# Design review: a minibinder for a diatom glutaredoxin domain

The chemical problem at this site is to satisfy greasy and polar groups that lie side by side. The target, a glutaredoxin domain-containing protein from a diatom (Bacillariophyta), presents isoleucines and aromatic rings among amides and hydroxyls, with basic side chains at one edge. A binder has to cover the hydrophobic surface without stranding the polar groups. Every structure and binding outcome here is computed, and none is measured.

Target sequence: MYHSLFIATLLSSCSAFAPSSTSIQRHATPSNVVVIGAPSHVRHSTQLSMSATNDKIQSLVDENPVLLFMKGSKLFPQCGFSNTACQILQSYNIDFHTVDVLADDEVRQGVKVFSDWPTIPQLYVCGEFIGGSDIMIEMYQSGELGEMIEKAKADMM

Starting binder, 87 residues: QKESDEEVDFIKDILKQLQEKEIKEKGVEGEDKKQAEKNLNVVLEAFKELIREAAKESPEARREMIAEMIANALMMILNIKEFLKPD

Backbone model:
Amino acid sequence: MYHSLFIATLLSSCSAFAPSSTSIQRHATPSNVVVIGAPSHVRHSTQLSMSATNDKIQSLVDENPVLLFMKGSKLFPQCGFSNTACQILQSYNIDFHTVDVLADDEVRQGVKVFSDWPTIPQLYVCGEFIGGSDIMIEMYQSGELGEMIEKAKADMM
Amino acid sequence: QKESDEEVDFIKDILKQLQEKEIKEKGVEGEDKKQAEKNLNVVLEAFKELIREAAKESPEARREMIAEMIANALMMILNIKEFLKPD
């Protein structure tokens, strides 16, 4: 019941917030995330901007067996496509990680380049990009996503 | 089990009727209408599974999951234009 009150209350407000802060630490060189084929001056500028964001996205993908980039959070989805993706995953009764791209515009734009996929939400399972909401719906209805999630659940234990 | 599914199916039907009214009132047409219907149907089917699992735990867990289904569906229905905006 109080879950319902939370959802209704928050639909009237924007959850926009601050850019992510960077902590001091040693960073690996981002050699694996560079897009090949851009002009060198554009590639250099893009690489500097995208390298830090790609490292962050890669870390999230590597650290979380089931990862969903979405608009909003599990409790307060901000988009029907993100809500649908989130509810599909919740039906499998798993612990999955979500990243609210409305909280960080660099991640929002960067994950589209990272996956070469133009929309949110985006699902990653065991480090591999699976697809967006339409692909998730299709795989949910076929049972294919359920099988993939069951394998990921076994690896989480 | 059978009784549980019948109640949930009745609620799902009401929610689908509410969406149909909202679609008409807001003038949602074409691909947006199809997408809204597909999204709600998938969410309701996902919740039906969660409700069945919750019923195994307790009647209270079942009731809470039904309330979550209704709240989530109403959020989608009442904010249909906002929730269909592409990225």

In the starting model, the binder's second helix lies against the target's Phe81, Thr84, Gln87, Ile88, Ile137 and Tyr140. Its third helix meets the target's Cys79, Gly80 and Asn83, and its terminal Asp87 forms salt bridges with the target's Lys71, Arg108 and Lys112. Every swap below is made in the binder and compared with the current lead, initially the starting design.

1. Swapping asparagine 72 to aspartate is predicted to make the binder far less potent. In the current lead, this third-helix residue hydrogen bonds to the target's Asn83, whereas the variant has no reliable docked model. Aspartate keeps the shape but adds a charge and cannot donate a hydrogen bond, which may suit this neutral amide partner poorly. The swap is dropped.

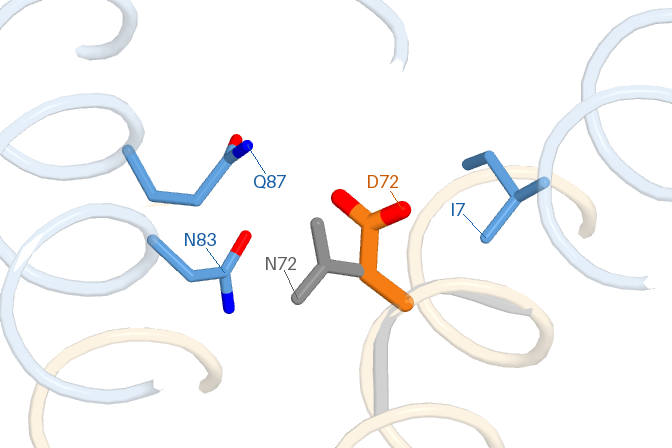
Asparagine 72 to aspartate, overlaid on the earlier pose near the target's Ile7, Asn83 and Gln87, with the old side chain gray, the new one orange and target residues blue. Only one of the repeated predictions is pictured each time, with dashes for its possible hydrogen bonds; the text goes by what most predictions agree on, which may be fewer bonds.

2. Changing valine 42 to glycine leaves a much weaker binder in the prediction. From the second helix, the valine nestles against the target's Thr84, Ile88, Ile137 and Tyr140. With glycine, no convincing complex emerges. Removing the side chain probably empties a hydrophobic contact and may also loosen the helix, so valine stays.

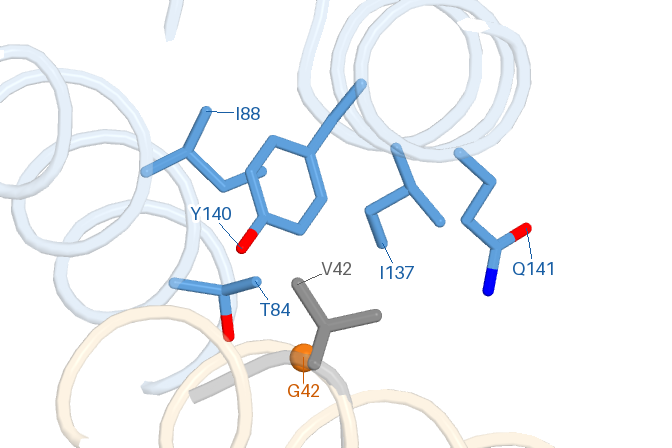
Valine 42 to glycine, overlaid on the earlier pose beside the target's Thr84, Ile88, Ile137 and Tyr140.

3. For leucine 50 to arginine, the computed verdict is strongly beneficial. Leucine, further along the second helix, rests on the target's Gln90 and Ser91. Arginine keeps both contacts and adds hydrogen bonds to the target's Gln87 and Gln90. A long side chain with a donor at its tip appears to suit these amides better than plain hydrocarbon does. This variant becomes the current lead.

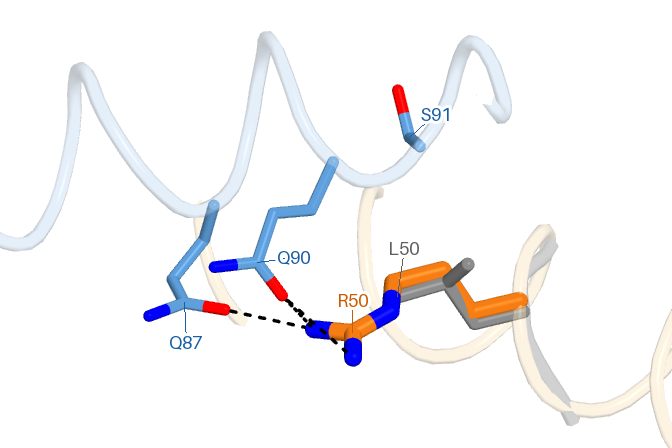
Leucine 50 to arginine, with the target's Gln87, Gln90 and Ser91.

4. With valine 42 to leucine and glutamate 45 to tyrosine together, predicted affinity falls sharply. Leucine still meets the target's Thr84 and Ile137 but loses Ile88 and Tyr140. The new tyrosine, on the same helix, leans on the target's Tyr140, which glutamate only grazed. Elsewhere, the binder's Met75 gains contact with the target's Pro77, and the binder's Lys38 loses its salt bridge to the target's Asp134. Poorer fit at position 42 is a plausible cause, but the two swaps cannot be separated, and neither is kept.

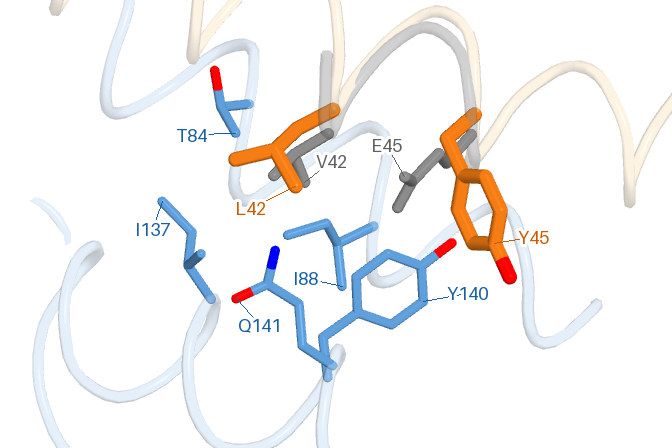
Valine 42 to leucine and glutamate 45 to tyrosine, with the target's Thr84, Ile88, Ile137, Tyr140 and Gln141.

5. With asparagine 39 to serine and methionine 76 to asparagine in place, modelled binding is weaker than for the current lead. On the second helix, Asn39 brushes the target's Gly80, Phe81, Thr84 and Ile137, while serine brushes only Thr84. On the third, position 76 trades faint contact with the target's Asn83 and Thr84 for faint contact with Gly80 and Asn83. Such marginal contacts do not clearly explain the loss, and both swaps are discarded.

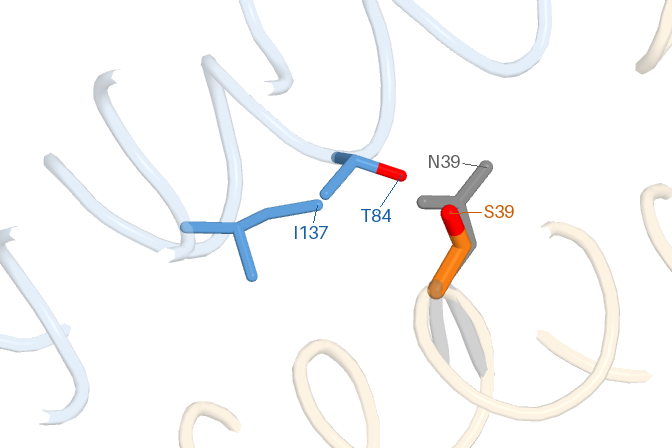
Asparagine 39 to serine near the target's Thr84 and Ile137, with the old binder overlaid on the new pose.

6. Swapping valine 43 to leucine is expected to make the binder much less potent. This second-helix valine sits against the target's Thr84 and Gln87, and the leucine variant cannot be placed with confidence. Both side chains are hydrophobic, so the likely trouble is shape, with too little room for leucine's longer reach. Valine is retained.

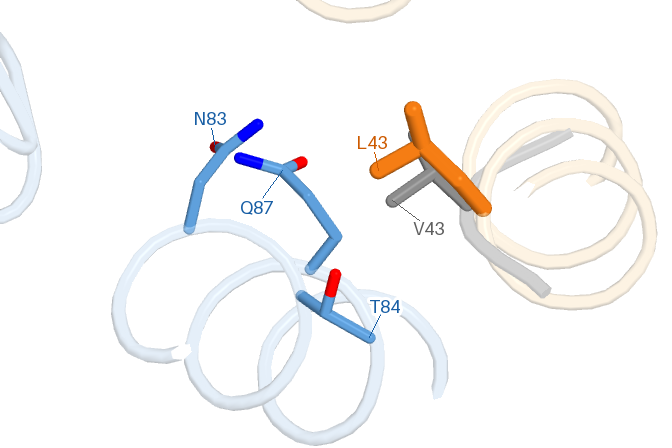
Valine 43 to leucine, with the target's Asn83, Thr84 and Gln87.

7. Asparagine 72 to aspartate, now tried alongside Arg50, leaves a far weaker predicted binder. Aspartate keeps the hydrogen bond to the target's Asn83 but loses asparagine's contact with the target's Gln87, while the binder's Met75 settles onto Asn83. Because the penalty appears in both backgrounds, even with the hydrogen bond intact, a negative charge among these amides may itself be costly. The current lead stands.

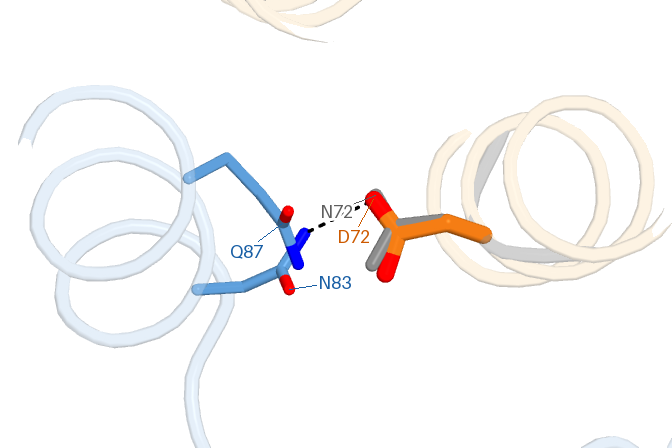
Asparagine 72 to aspartate near the target's Asn83 and Gln87, with the old binder overlaid on the new pose.

8. For phenylalanine 83 to tryptophan, the predicted verdict is beneficial. This third-helix ring covers the target's Gln78, Cys79 and Gly80, and its backbone hydrogen bonds to the backbone of Gly80. Tryptophan preserves all of this and also reaches the target's Pro77 and Asn83. The broader ring probably buries more of the loop and adjoining helix. The swap joins Arg50 in the current lead.

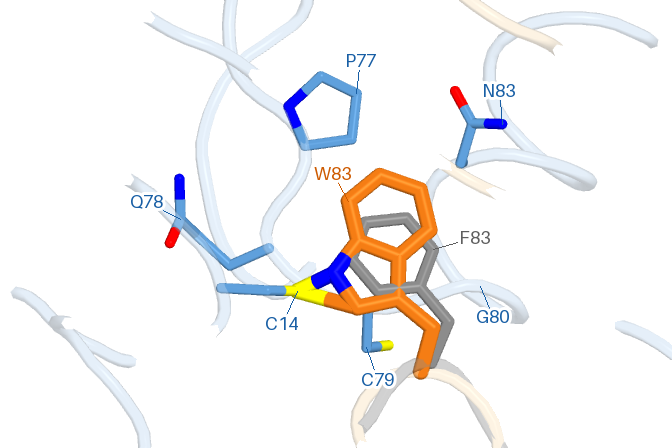
Phenylalanine 83 to tryptophan near the target's Pro77, Gln78, Cys79, Gly80 and Asn83, with the old binder overlaid on the new pose.

9. Predicted affinity for the valine 42 to tyrosine variant goes down. Tyrosine keeps the target's Ile137 and Tyr140 and gains packing and a hydrogen bond with Gln141, but it gives up Thr84 and Ile88. Every replacement tried here lacks a modelled contact with Ile88, which suggests that valine's compact fit is worth more than an added polar bond. Valine stays.

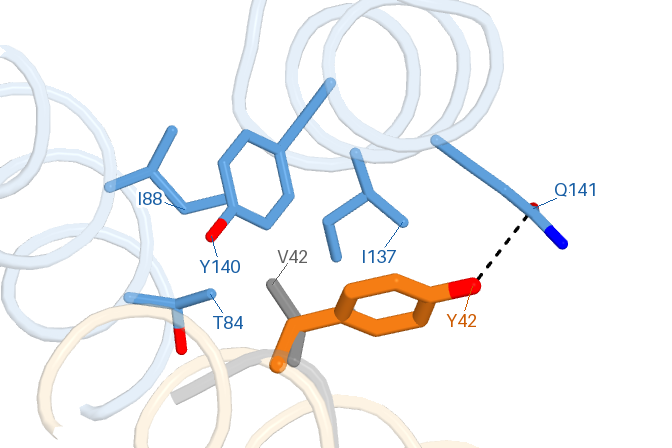
Valine 42 to tyrosine, with the target's Thr84, Ile88, Ile137, Tyr140 and Gln141.

10. With lysine 38 to leucine and glutamate 53 to arginine in place, computed binding is stronger than for the current lead. The two sit toward opposite ends of the second helix's contact face. Leucine keeps lysine's packing on the target's Ile137 but forfeits the salt bridge to Asp134. Where glutamate had no lasting contact, arginine hydrogen bonds to the backbone of the target's Gln90 and Ser91 and lies against Asn93. Backbone carbonyls are natural partners for arginine, as isoleucine is for leucine, but the pose also shifts and neither swap can be credited alone. Both are carried forward.

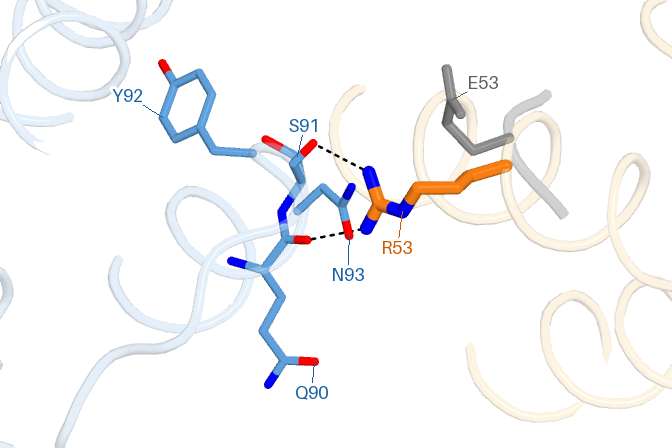
Glutamate 53 to arginine, with the target's Gln90, Ser91, Tyr92 and Asn93.

11. Swapping leucine 38 to isoleucine and glutamate 45 to glutamine is predicted to leave the binder about equally potent. Isoleucine meets the target's Ile137 as leucine does, and glutamine firms up glutamate's glancing contact with the target's Tyr140. That extra contact brings no evident benefit in this pairing, so the current lead is unchanged.

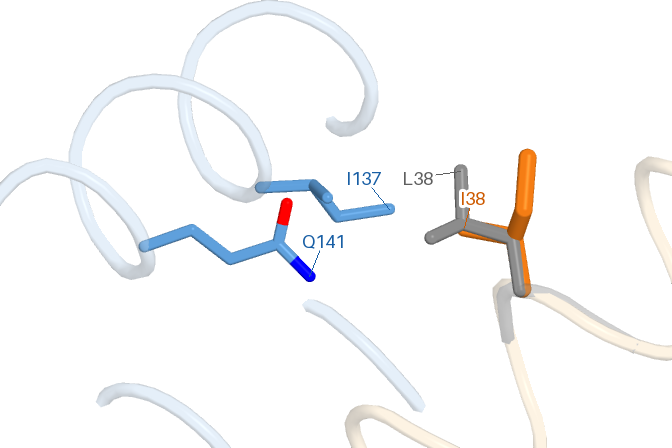
Leucine 38 to isoleucine, with the target's Ile137 and Gln141.

12. Glutamate 49 to threonine leaves an about equally good binder in the model. On the second helix, glutamate only skims the target's Ser91, while threonine rests against it. The position seems too peripheral for this small contact to matter, and the swap is not adopted.

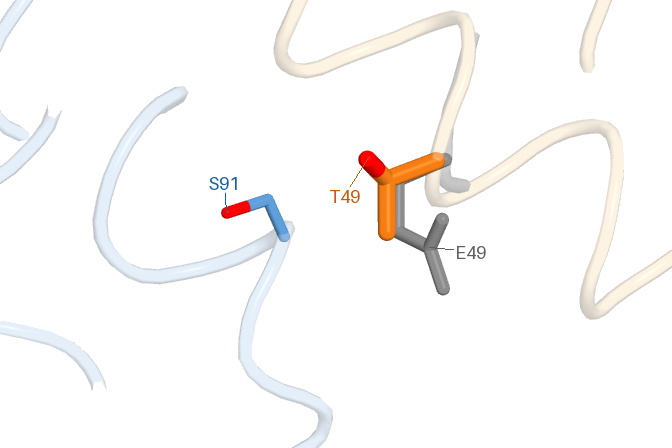
Glutamate 49 to threonine, with the target's Ser91.

13. For glutamate 49 to serine, the computed verdict is inconsequential. Serine, like glutamate, makes only slight contact with the target's Ser91. Taken with the threonine result, this suggests that neither the charge nor the length of glutamate matters much here. Glu49 remains.

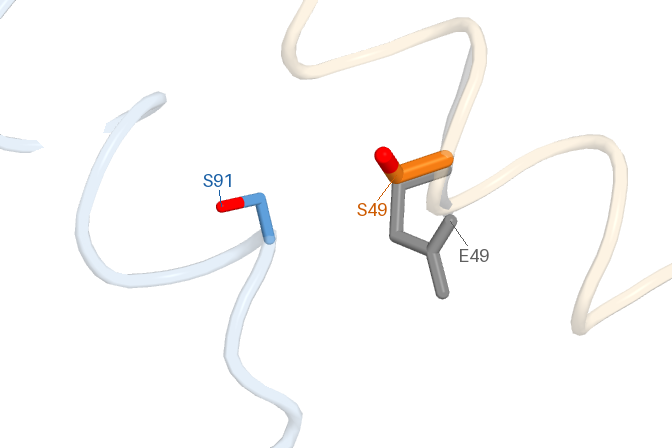
Glutamate 49 to serine, with the target's Ser91.

14. Predicted affinity for leucine 38 to isoleucine alone stays about the same. Both isomers lie against the target's Ile137, so this contact appears indifferent to where the side chain branches. The current lead keeps leucine.

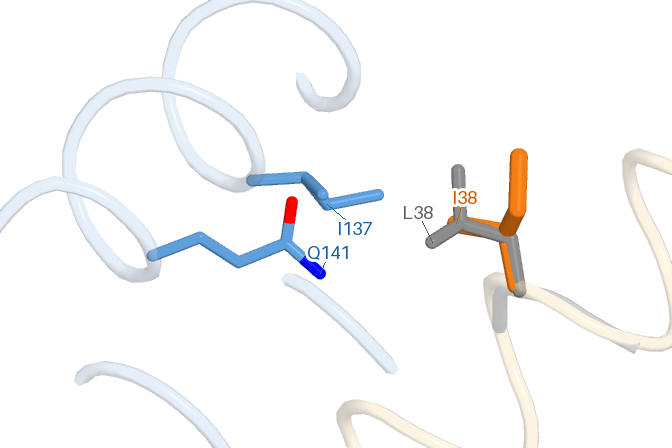
Leucine 38 to isoleucine, with the target's Ile137 and Gln141.

15. With arginine 50 to lysine in place, modelled binding is about the same as for the current lead. Lysine retains the hydrogen bonds to the target's Gln87 and Gln90 and the packing on Gln90. It loses the target's Ser91, which the binder's Glu49 picks up. Either long, cationic donor seems to serve, and arginine stays.

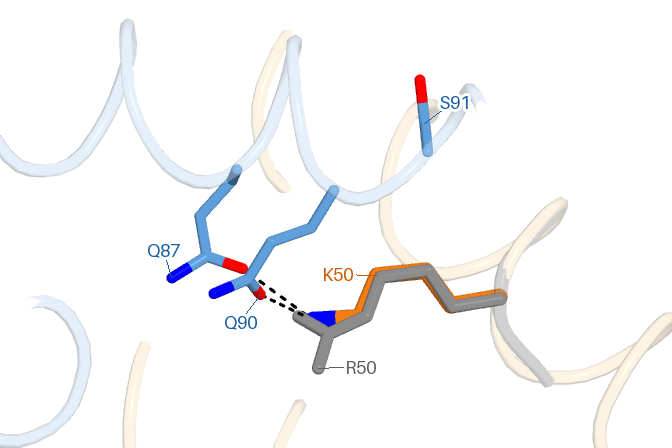
Arginine 50 to lysine, with the target's Gln87, Gln90 and Ser91.

The best design overall is variant 10, which combines lysine 38 to leucine, leucine 50 to arginine, glutamate 53 to arginine and phenylalanine 83 to tryptophan. It is predicted to bind far better than the start, with a confidently modelled interface.

Final binder: QKESDEEVDFIKDILKQLQEKEIKEKGVEGEDKKQAELNLNVVLEAFKERIRRAAKESPEARREMIAEMIANALMMILNIKEWLKPD

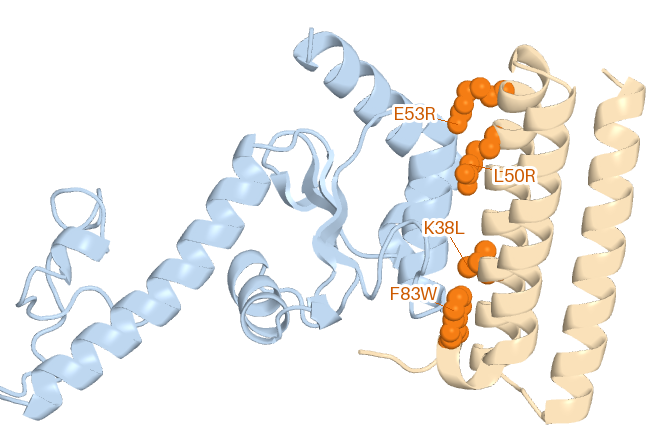
The final complex, with the target pale blue, the binder pale orange and side chains that differ from the start shown as orange spheres.

For this target, the predictions favor compact hydrophobic side chains at the center and long hydrogen-bond donors toward the polar rim. On the binder, that means valine at 42 against the target's Thr84, Ile88, Ile137 and Tyr140, valine at 43, and arginine or lysine at 50 for the target's Gln87 and Gln90. They also favor a neutral asparagine at binder position 72 and a broad tryptophan at 83 over the target's Pro77 to Gly80. Leucine at 38 and arginine at 53 are supported as a pair, with isoleucine also acceptable at 38, while position 49 tolerates small polar residues. The binder's Gln35, Ala46, Phe47 and salt-bridging Asp87 contribute contacts too, but are untested. The predictions argue against removing or enlarging the side chain at 42, leucine at 43, aspartate at 72, and the combination of serine at 39 with asparagine at 76.